Interviewer: The target is the hydrogenase maturation factor HypA from Mobiluncus: MHELALARSIFRIADRAAAGRAVSTIYLDVGVLRQVVPDALDFAWGCMSRQSENLARSKLRINLVSAVITCEECGADTPIDDNLIFACATCNSTRYHVKTGEEFILTEMDVS

The starting binder is an antibody Fv with heavy and light variable domains: VH: EVTLKESGPALVKPTQTLTLTCTFSGFSLKTTIVGLGWIRQPPGKALEWLANIDYKDKNRYNPSLKNRLTISKDTSKNQVVLTMTNMDPVDTATYYCARVLLFIIKVWGQGTMVTVSS VL: DIQMTQSPSSLSASVGDRVTITCLASEDLEELLAWYQQKPGKAPKLLIYAGDFFMSGVPSRFSGSGSGTDYTLTISSLQPEDFATYYCQQAYDEHVTFGGGTKVEIK

Predicted structure:
């Protein structure tokens, strides 16, 4: 469900951006905190892309972007690993904002 | 890393032709569906799109300015050039180069201020 | 050409307030709409586009919603660094058009 909605959003941009050209690769930056399953998104794209002759042979290139928080107390950046502990590694504050890991970006498209 | 740098005159006299150059790095206009565009902003006013060019040299222009605008590229120099004829004081603005995907403006240059006055 | 009507043209709010900015298009955009933030003296920066796409570092308090002709940017809890002018832009038609902008001032 989530990945199908995302595939539909990719399709809206990609089909218009193709402008009658055959697309080979669509490049995405996807933050790990979006909780997207890459294989599920690839499957959803396979279903969605067949609706356009220009996209039918295209593949997604998914770049997973790791999560980093910036401490609001001391300004230090802390990478967030699989334990998902959202606290500053320098000062232990839990006051933070997310620097990376929440993005969803279509960065490029290659035509064949 | 994508970079965009506008260059051109800071001052232009009425009726003269403005030529602005955008020098870019970190991407190619040869093989991807990414383009470059120009947007301007008069002081204290809203954004106004001017022109786009893509890797196939497809040029798109703001219809209200179409007869005054020409956009071209030199991929060997990583440059895109905007020419605007018959400048008038109302054309005083900051001019931005931009990297676009479809019509979405993904990356903006710093902008260059162009003043049109006698 | 597609006309974009953005409202309000300016607003003033306190830190912590929920802020809503509206953009009305003269035609159905099929969700192909972008939101930009511009701080004084700087170039605009893309925040959100096409409903589901978010640029890196955009705080989670920012959200875009809407469909058809009616679109909304919401800041759920306004912060001092959100002082800026916000623009919507339709990306549906090749003749790109922007909203008139919304200046957000922090009390």
């Amino acid at each position: 469900m989530h990945e199908l909605a995302l595939a539909r959003s990719i399709f809206r941009i990609a089909d218009r951006a193709a402008a009658g050209r055959a697309v080979s690769t669509i490049y995405l930056d996807v933050g790990v905190l979006r909780q997207v399953v890459p294989d599920a998104l690839d499957f959803a794209w396979g279903c969605m892309s067949r609706q356009s002759e220009n996209l039918a042979r295209s593949k997604l290139r998914i770049n997973l972007v790791s999560a980093v928080i910036t401490c609001e107390e001391c300004g230090a950046d802390t990478p967030i690993d699989d334990n998902l502990i959202f606290a500053c590694a320098t000062c232990n504050s839990t006051r933070y904002h997310v620097k990376t890991g929440e993005e969803f970006i279509l960065t490029e498209m290659d035509v064949s | 890393e994508v970079t965009l740098k506008e260059s051109g005159p800071a001052l232009v006299k009425p009726t003269q032709t403005l030529t602005l150059t955008c020098t870019f790095s970190g991407f190619s206009l040869k093989t991807t569906i990414v383009g470059l565009g120009w947007i301007r902003q008069p002081p204290g006013k809203a954004l106004e799109w001017l022109a786009n060019i893509d890797y196939k040299d497809k040029n798109r222009y703001n219809p209200s300015l179409k007869n005054r605008l020409t956009i071209s590229k030199d991929t060997s120099k990583n440059q895109v050039v905007l020419t605007m004829t018959n400048m008038d004081p109302v054309d005083t603005a900051t001019y931005y180069c931009a990297r676009v995907l479809l019509f979405i403006i993904k990356v903006w240059g710093q902008g260059t201020m162009v003043t049109v006055s006698s | 050409d597609i006309q974009m009507t953005q409202s309000p043209s300016s607003l003033s709010a306190s830190v912590g307030d929920r802020v809503t900015i509206t953009c009305l298009a003269s035609e159905d955009l099929e969700e192909l709409l972008a939101w930009y933030q511009q701080k004084p003296g700087k170039a605009p920066k893309l925040l959100i586009y096409a409903g589901d796409f978010f640029m890196s570092g955009v705080p989670s308090r920012f959200s875009g919603s809407g469909s058809g002709t009616d679109y909304t940017l919401t800041i759920s809890s306004l912060q001092p660094e959100d002082f800026a002018t916000y623009y919507c832009q339709q990306a549906y038609d090749e003749h790109v058009t922007f909203g008139g902008g919304t200046k957000v001032e922090i009390k």

Where do they meet?

Designer: The site spans a helical face of the target, including I13, R16 and A17, the loop residue R21, and a strand from F104 to V111. Numbering runs sequentially along each chain, without an antibody scheme. Every structure and outcome here is a prediction, with no measurement behind it. Each design is compared with the parent, meaning the best design so far.

Interviewer: What does light F54Q do in CDR-L2?

Designer: It is predicted to be very harmful. Light F54 makes a backbone-to-backbone hydrogen bond with target F104, and with glutamine the antibody has no reliable placement. Glutamine has the same backbone atoms, so the ring may help hold the loop in shape.

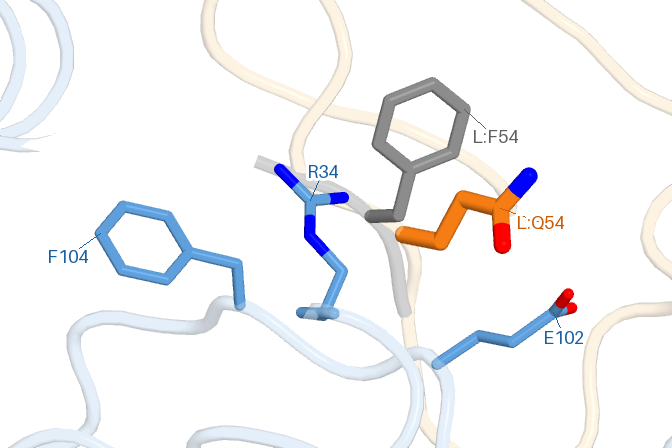
Light F54Q near target R34, E102 and F104, with the old side chain gray, the new one orange and target residues blue. In every panel, a dashed line is a polar contact in that particular model; the text counts only contacts that most of the models share.

Interviewer: And light S56K, in the same loop?

Designer: The predicted effect is neutral, so serine stays. Its hydrogen bond to target E103 gives way to lysine resting against target T100, apparently an even trade.

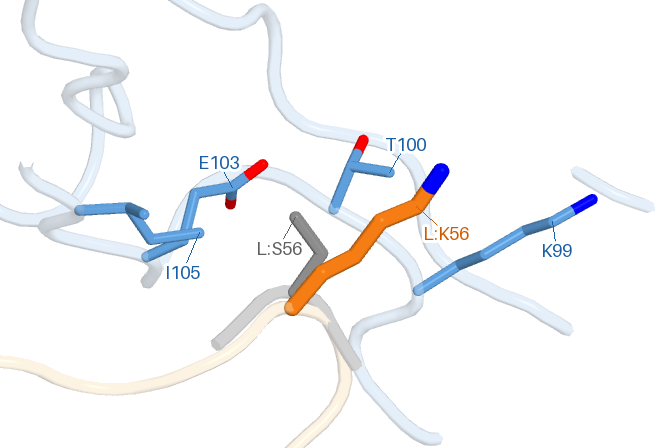
Light S56K with target K99, T100, E103 and I105.

Interviewer: How does heavy T31R fare in CDR-H1?

Designer: It is predicted to be harmless, with no gain. Threonine only grazes target D110 and V111, while arginine forms a salt bridge with D110. Light L32 also reaches target I13, but heavy Y55 loses target V111. These changes may cancel, and the parent stands.

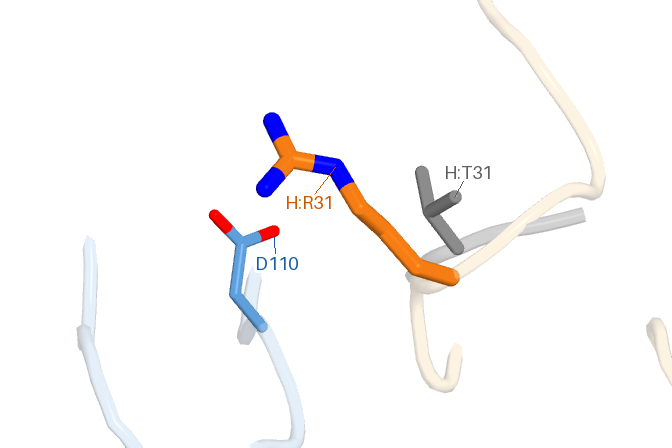
Heavy T31R beside target D110.

Interviewer: What about light M55Y in CDR-L2?

Designer: The predicted effect is strongly negative. Methionine lies against target I105, whereas the tyrosine design yields no trustworthy complex. A rigid ring may be too bulky for a space that suits a flexible chain.

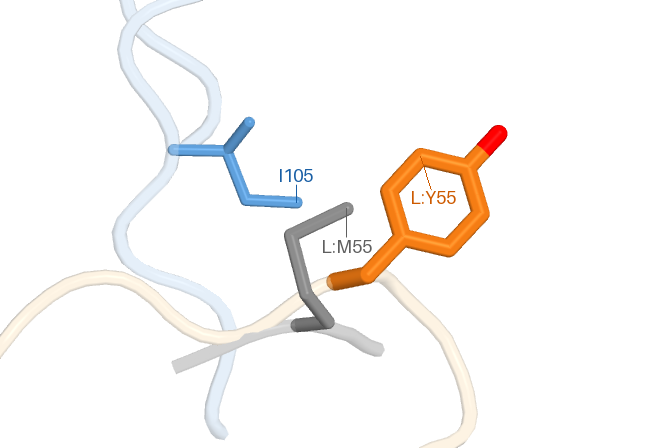
Light M55Y beside target I105.

Interviewer: What happens with heavy I33A in CDR-H1?

Designer: That mutation is predicted to be severely harmful. Isoleucine nestles among target A17, A18, R21, M109 and V111, and its backbone bonds to that of M109. With alanine the pose is uncertain, probably because a methyl group cannot fill the space between helix and strand.

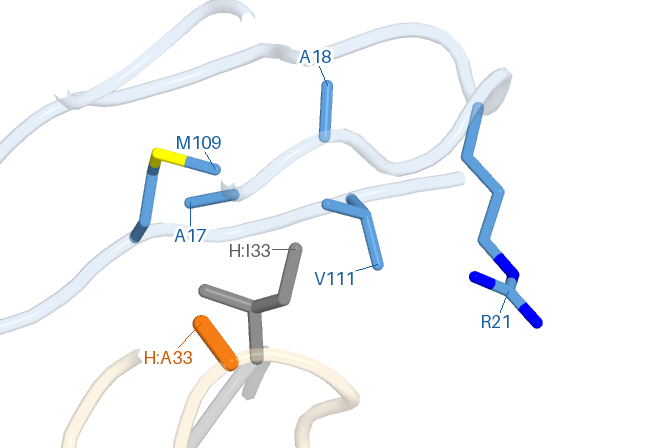
Heavy I33A among target A17, A18, R21, M109 and V111.

Interviewer: And next door, heavy T32E?

Designer: It has a large negative predicted effect. Threonine only brushes target E108, M109 and D110, yet the glutamate design has no convincing pose. Adding negative charge beside those acidic residues plausibly causes repulsion.

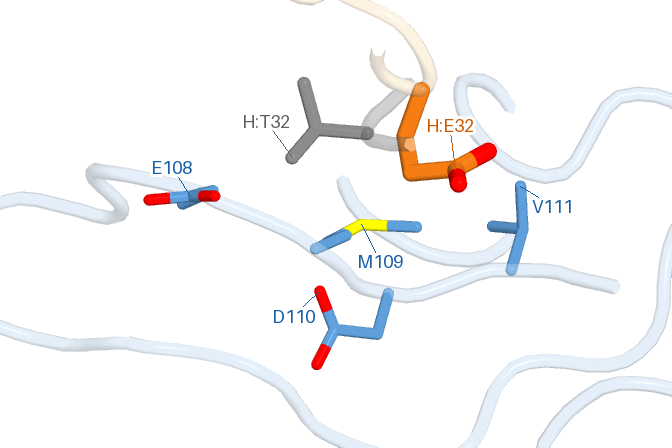
Heavy T32E with target E108, M109, D110 and V111.

Interviewer: Back in CDR-L2, what does light F53I do?

Designer: It is predicted to be very harmful. Phenylalanine spans target S9, I10 and I13 on the helix and F104, I105 and L106 on the strand. Isoleucine leaves the complex in doubt, which suggests that the ring's reach and flat shape matter as well as its hydrophobicity.

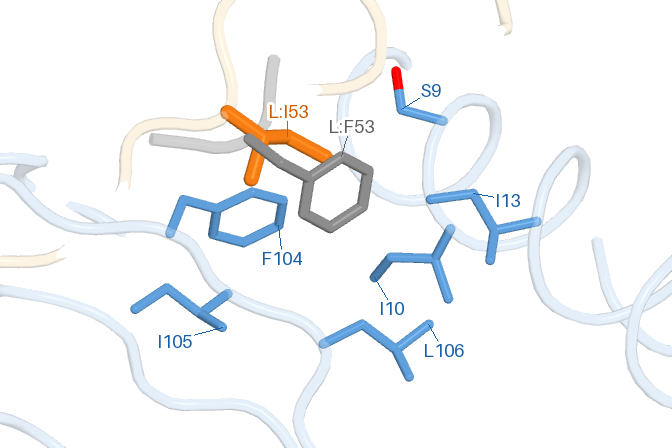
Light F53I, overlaid on the parent's pose, with target S9, I10, I13, F104, I105 and L106.

Interviewer: How about light F54R?

Designer: The predicted effect is sharply negative. The parent's backbone pairing with target F104 gives way to an unresolved arrangement. Arginine and glutamine are both polar and flexible, so neither may support the loop as phenylalanine does, though the contacts alone do not show why.

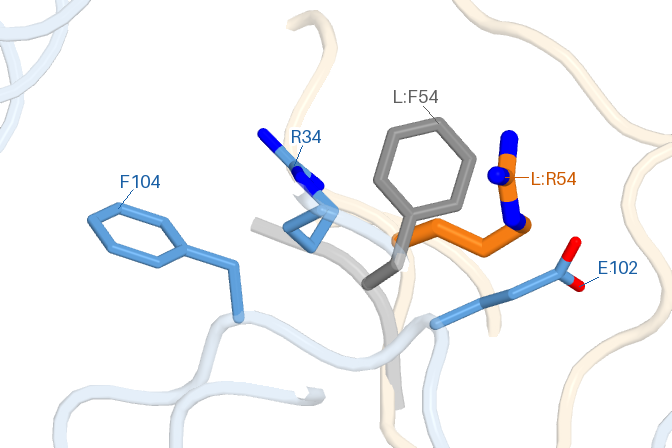
Light F54R, overlaid on the parent's pose, with target R34, E102 and F104.

Interviewer: What comes of heavy R99H in CDR-H3?

Designer: It is predicted to be harmful. Arginine hydrogen-bonds to the backbone of target T107, while histidine keeps no lasting contact, perhaps for lack of reach. Heavy K106 picks up a bond to that backbone, but light A50 loses its contact with target I13.

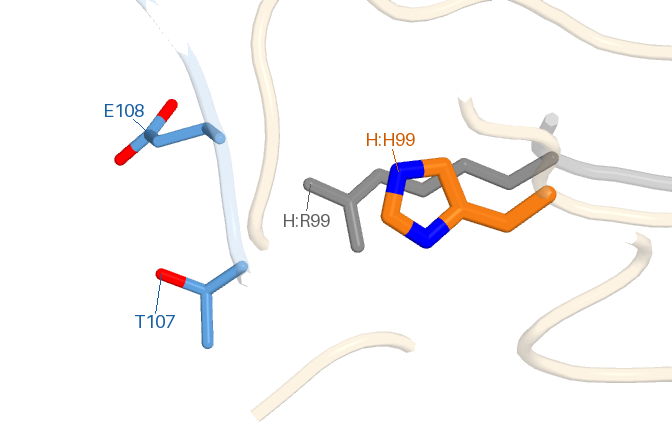
Heavy R99H near target T107 and E108.

Interviewer: And light M55L?

Designer: The predicted effect is strongly negative. Where methionine meets target I105, leucine gives no dependable pose. Since tyrosine fares similarly, the position may need a slender, unbranched side chain.

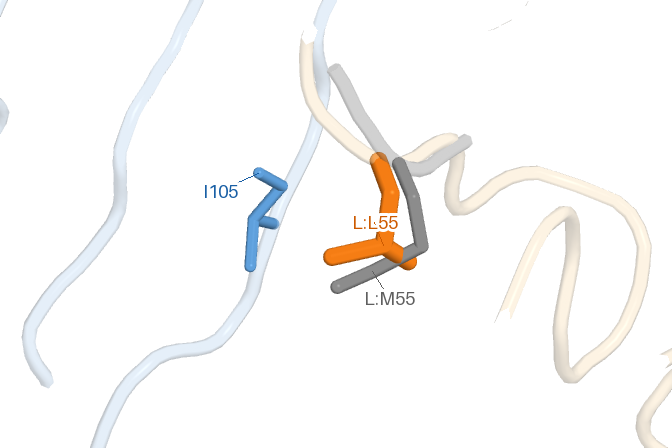
Light M55L beside target I105.

Interviewer: What does light D52V do in that loop?

Designer: It is predicted to be helpful, and this design becomes the parent. Valine gives up aspartate's hydrogen bond to target S9, but still touches L6 and S9, keeps the backbone bond to R34 and adds contact with F104. A nonpolar group probably suits those leucine and phenylalanine neighbours better than a charge. Elsewhere, heavy T32 and light S56 settle against target R21 and E103 respectively, while heavy I33 loses its backbone bond to target M109 and heavy Y55 leaves target V111.

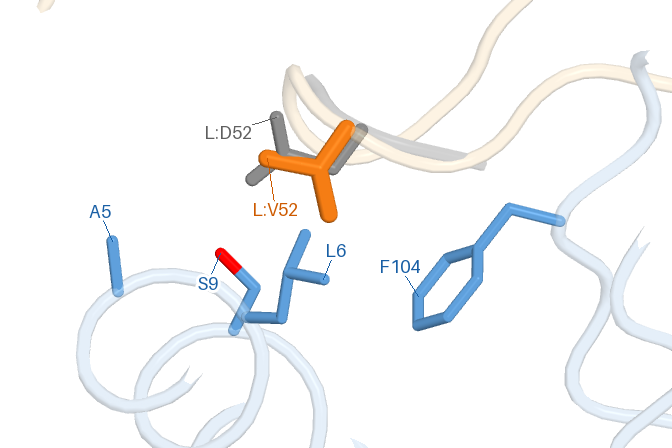
Light D52V with target A5, L6, S9 and F104.

Interviewer: On that parent, how does heavy L101N fare in CDR-H3?

Designer: It is predicted to be very harmful. Leucine's packing against target L106 is exchanged for a hydrogen bond to the backbone of target T107. Light F54 gains contact with target R34, and heavy T32 loses target R21. The new polar bond seems a poor substitute for hydrophobic contact.

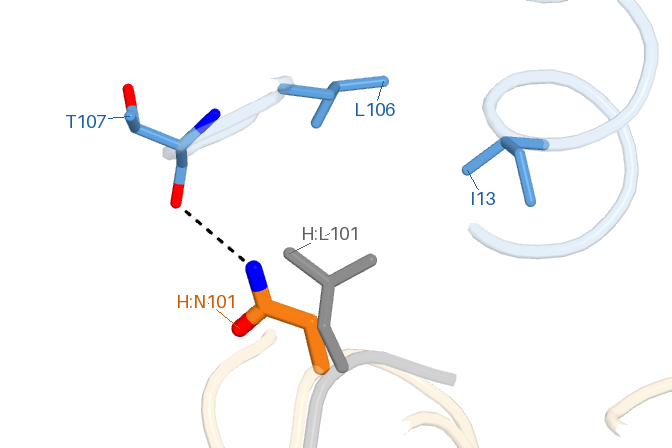
Heavy L101N with target I13, L106 and T107.

Interviewer: And heavy R99I?

Designer: The predicted effect is negative, so arginine stays. In this parent it only skims target T107, and isoleucine makes no consistent contact. So small a difference hardly explains the result. Together with the histidine design, it hints that arginine also supports the loop.

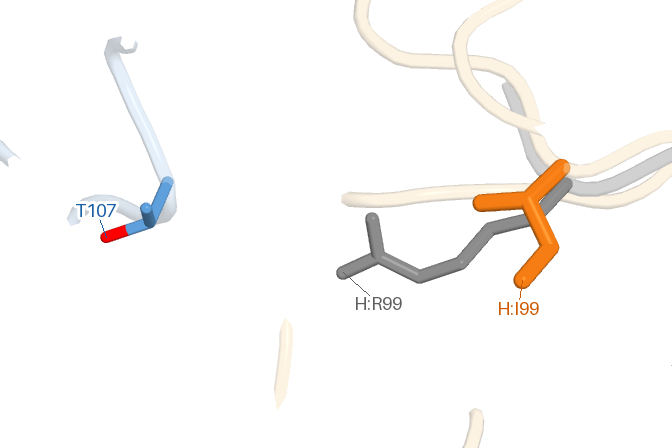
Heavy R99I near target T107.

Interviewer: What about heavy K56D in CDR-H2?

Designer: The predicted effect is positive, and the mutation joins light V52 in the parent. Lysine puts a positive charge near target R21, whereas aspartate forms a salt bridge with it, likely turning repulsion into attraction. Heavy I33 recovers its backbone bond to target M109, and both it and heavy Y55 gain contact with target V111. Heavy T32 no longer rests on target R21.

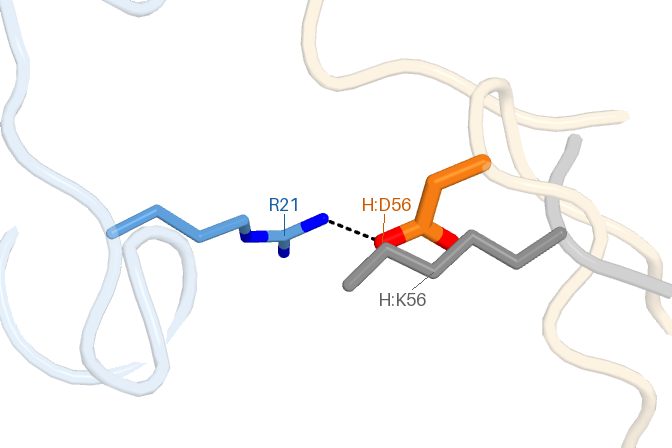
Heavy K56D beside target R21.

Interviewer: What does light E31Y do in CDR-L1?

Designer: It is predicted to be harmless, but is not carried forward. Both side chains lie against target R12, and only glutamate forms a salt bridge. Either that bridge contributes little or the ring's packing makes up for it.

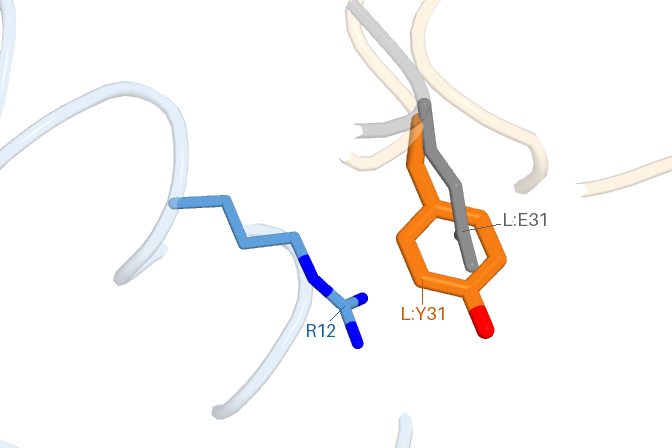
Light E31Y beside target R12.

Interviewer: And heavy L102G in CDR-H3?

Designer: This mutation is predicted to be helpful and enters the parent. Leucine sits against target R16 and A17, while glycine scarcely reaches A17. Heavy I104 now meets target I13, although light V52 loses target S9 and light F53 loses target L106. Removing the side chain may give the loop room or flexibility to settle against the helix.

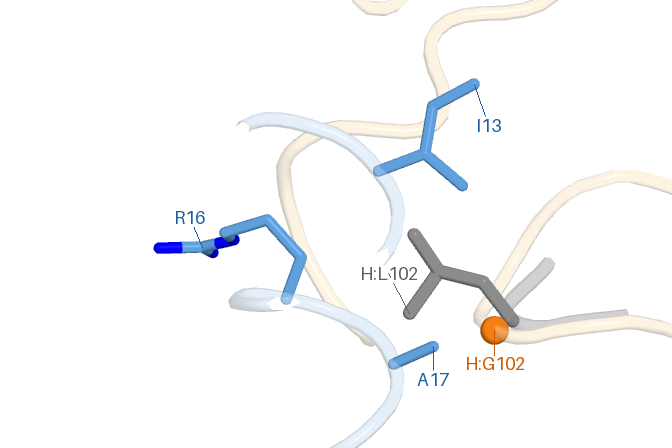
Heavy L102G with target I13, R16 and A17.

Interviewer: How does light Y92L fare in CDR-L3?

Designer: The predicted effect is neutral, and tyrosine stays. Leucine preserves both the packing and the backbone hydrogen bond with target R16, so the ring appears dispensable. Light E30 gains a salt bridge to that arginine without evident benefit.

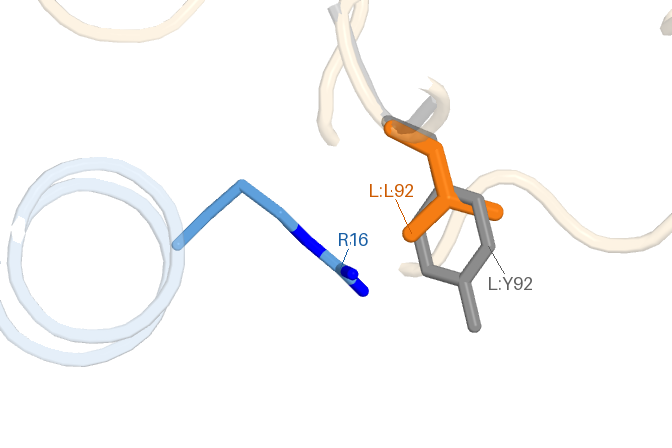
Light Y92L beside target R16.

Interviewer: What about heavy T31K?

Designer: It is predicted to be harmless, leaving the parent unchanged. In place of threonine's faint contact with target D110 and V111, lysine leans on V111 and pairs with its backbone. As with arginine here, added contact brings no clear advantage.

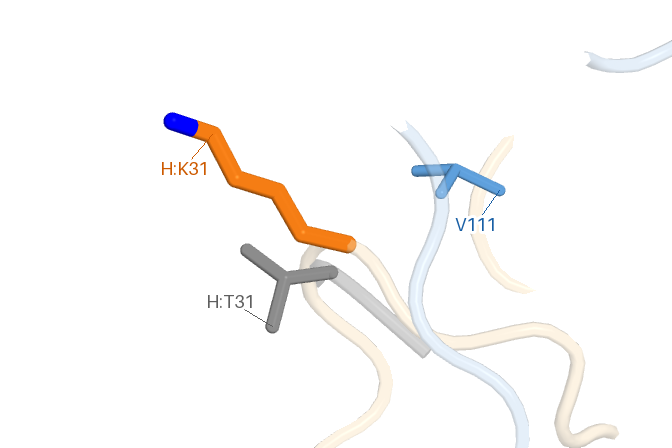
Heavy T31K beside target V111.

Interviewer: Which design is best overall?

Designer: The one combining light D52V, heavy K56D and heavy L102G. It is predicted to be far better than the start, with a confidently modelled interface.

Its sequence is: VH: EVTLKESGPALVKPTQTLTLTCTFSGFSLKTTIVGLGWIRQPPGKALEWLANIDYDDKNRYNPSLKNRLTISKDTSKNQVVLTMTNMDPVDTATYYCARVLGFIIKVWGQGTMVTVSS VL: DIQMTQSPSSLSASVGDRVTITCLASEDLEELLAWYQQKPGKAPKLLIYAGVFFMSGVPSRFSGSGSGTDYTLTISSLQPEDFATYYCQQAYDEHVTFGGGTKVEIK

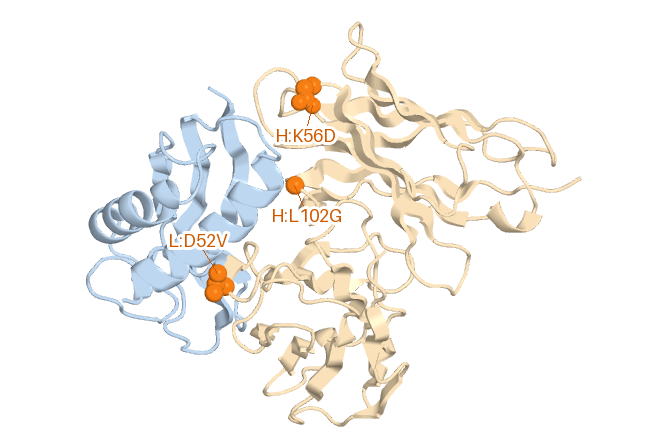
The whole final complex, with the target pale blue, the binder pale orange and side chains that differ from the start as orange spheres.

Interviewer: So what does this target want from a binder?

Designer: The predictions favor well-fitted hydrophobic side chains across its helix and strand. Heavy I33 and light F53 bridge the two, heavy L101 covers target L106, and light M55 offers a flexible chain to target I105. Backbone bonds from heavy I33 and light F54 line up with the strand. The predictions also favor a small nonpolar residue at light 52, an acid at heavy 56 facing target R21, glycine at heavy 102 and arginine at heavy 99. Heavy 31 and light 31, 56 and 92 tolerate the substitutions tried.

They argue against shrinking heavy I33, reshaping light F53 or M55 even with another hydrophobic residue, making light F54 or heavy L101 polar, and placing an acid at heavy 32 beside target E108 and D110.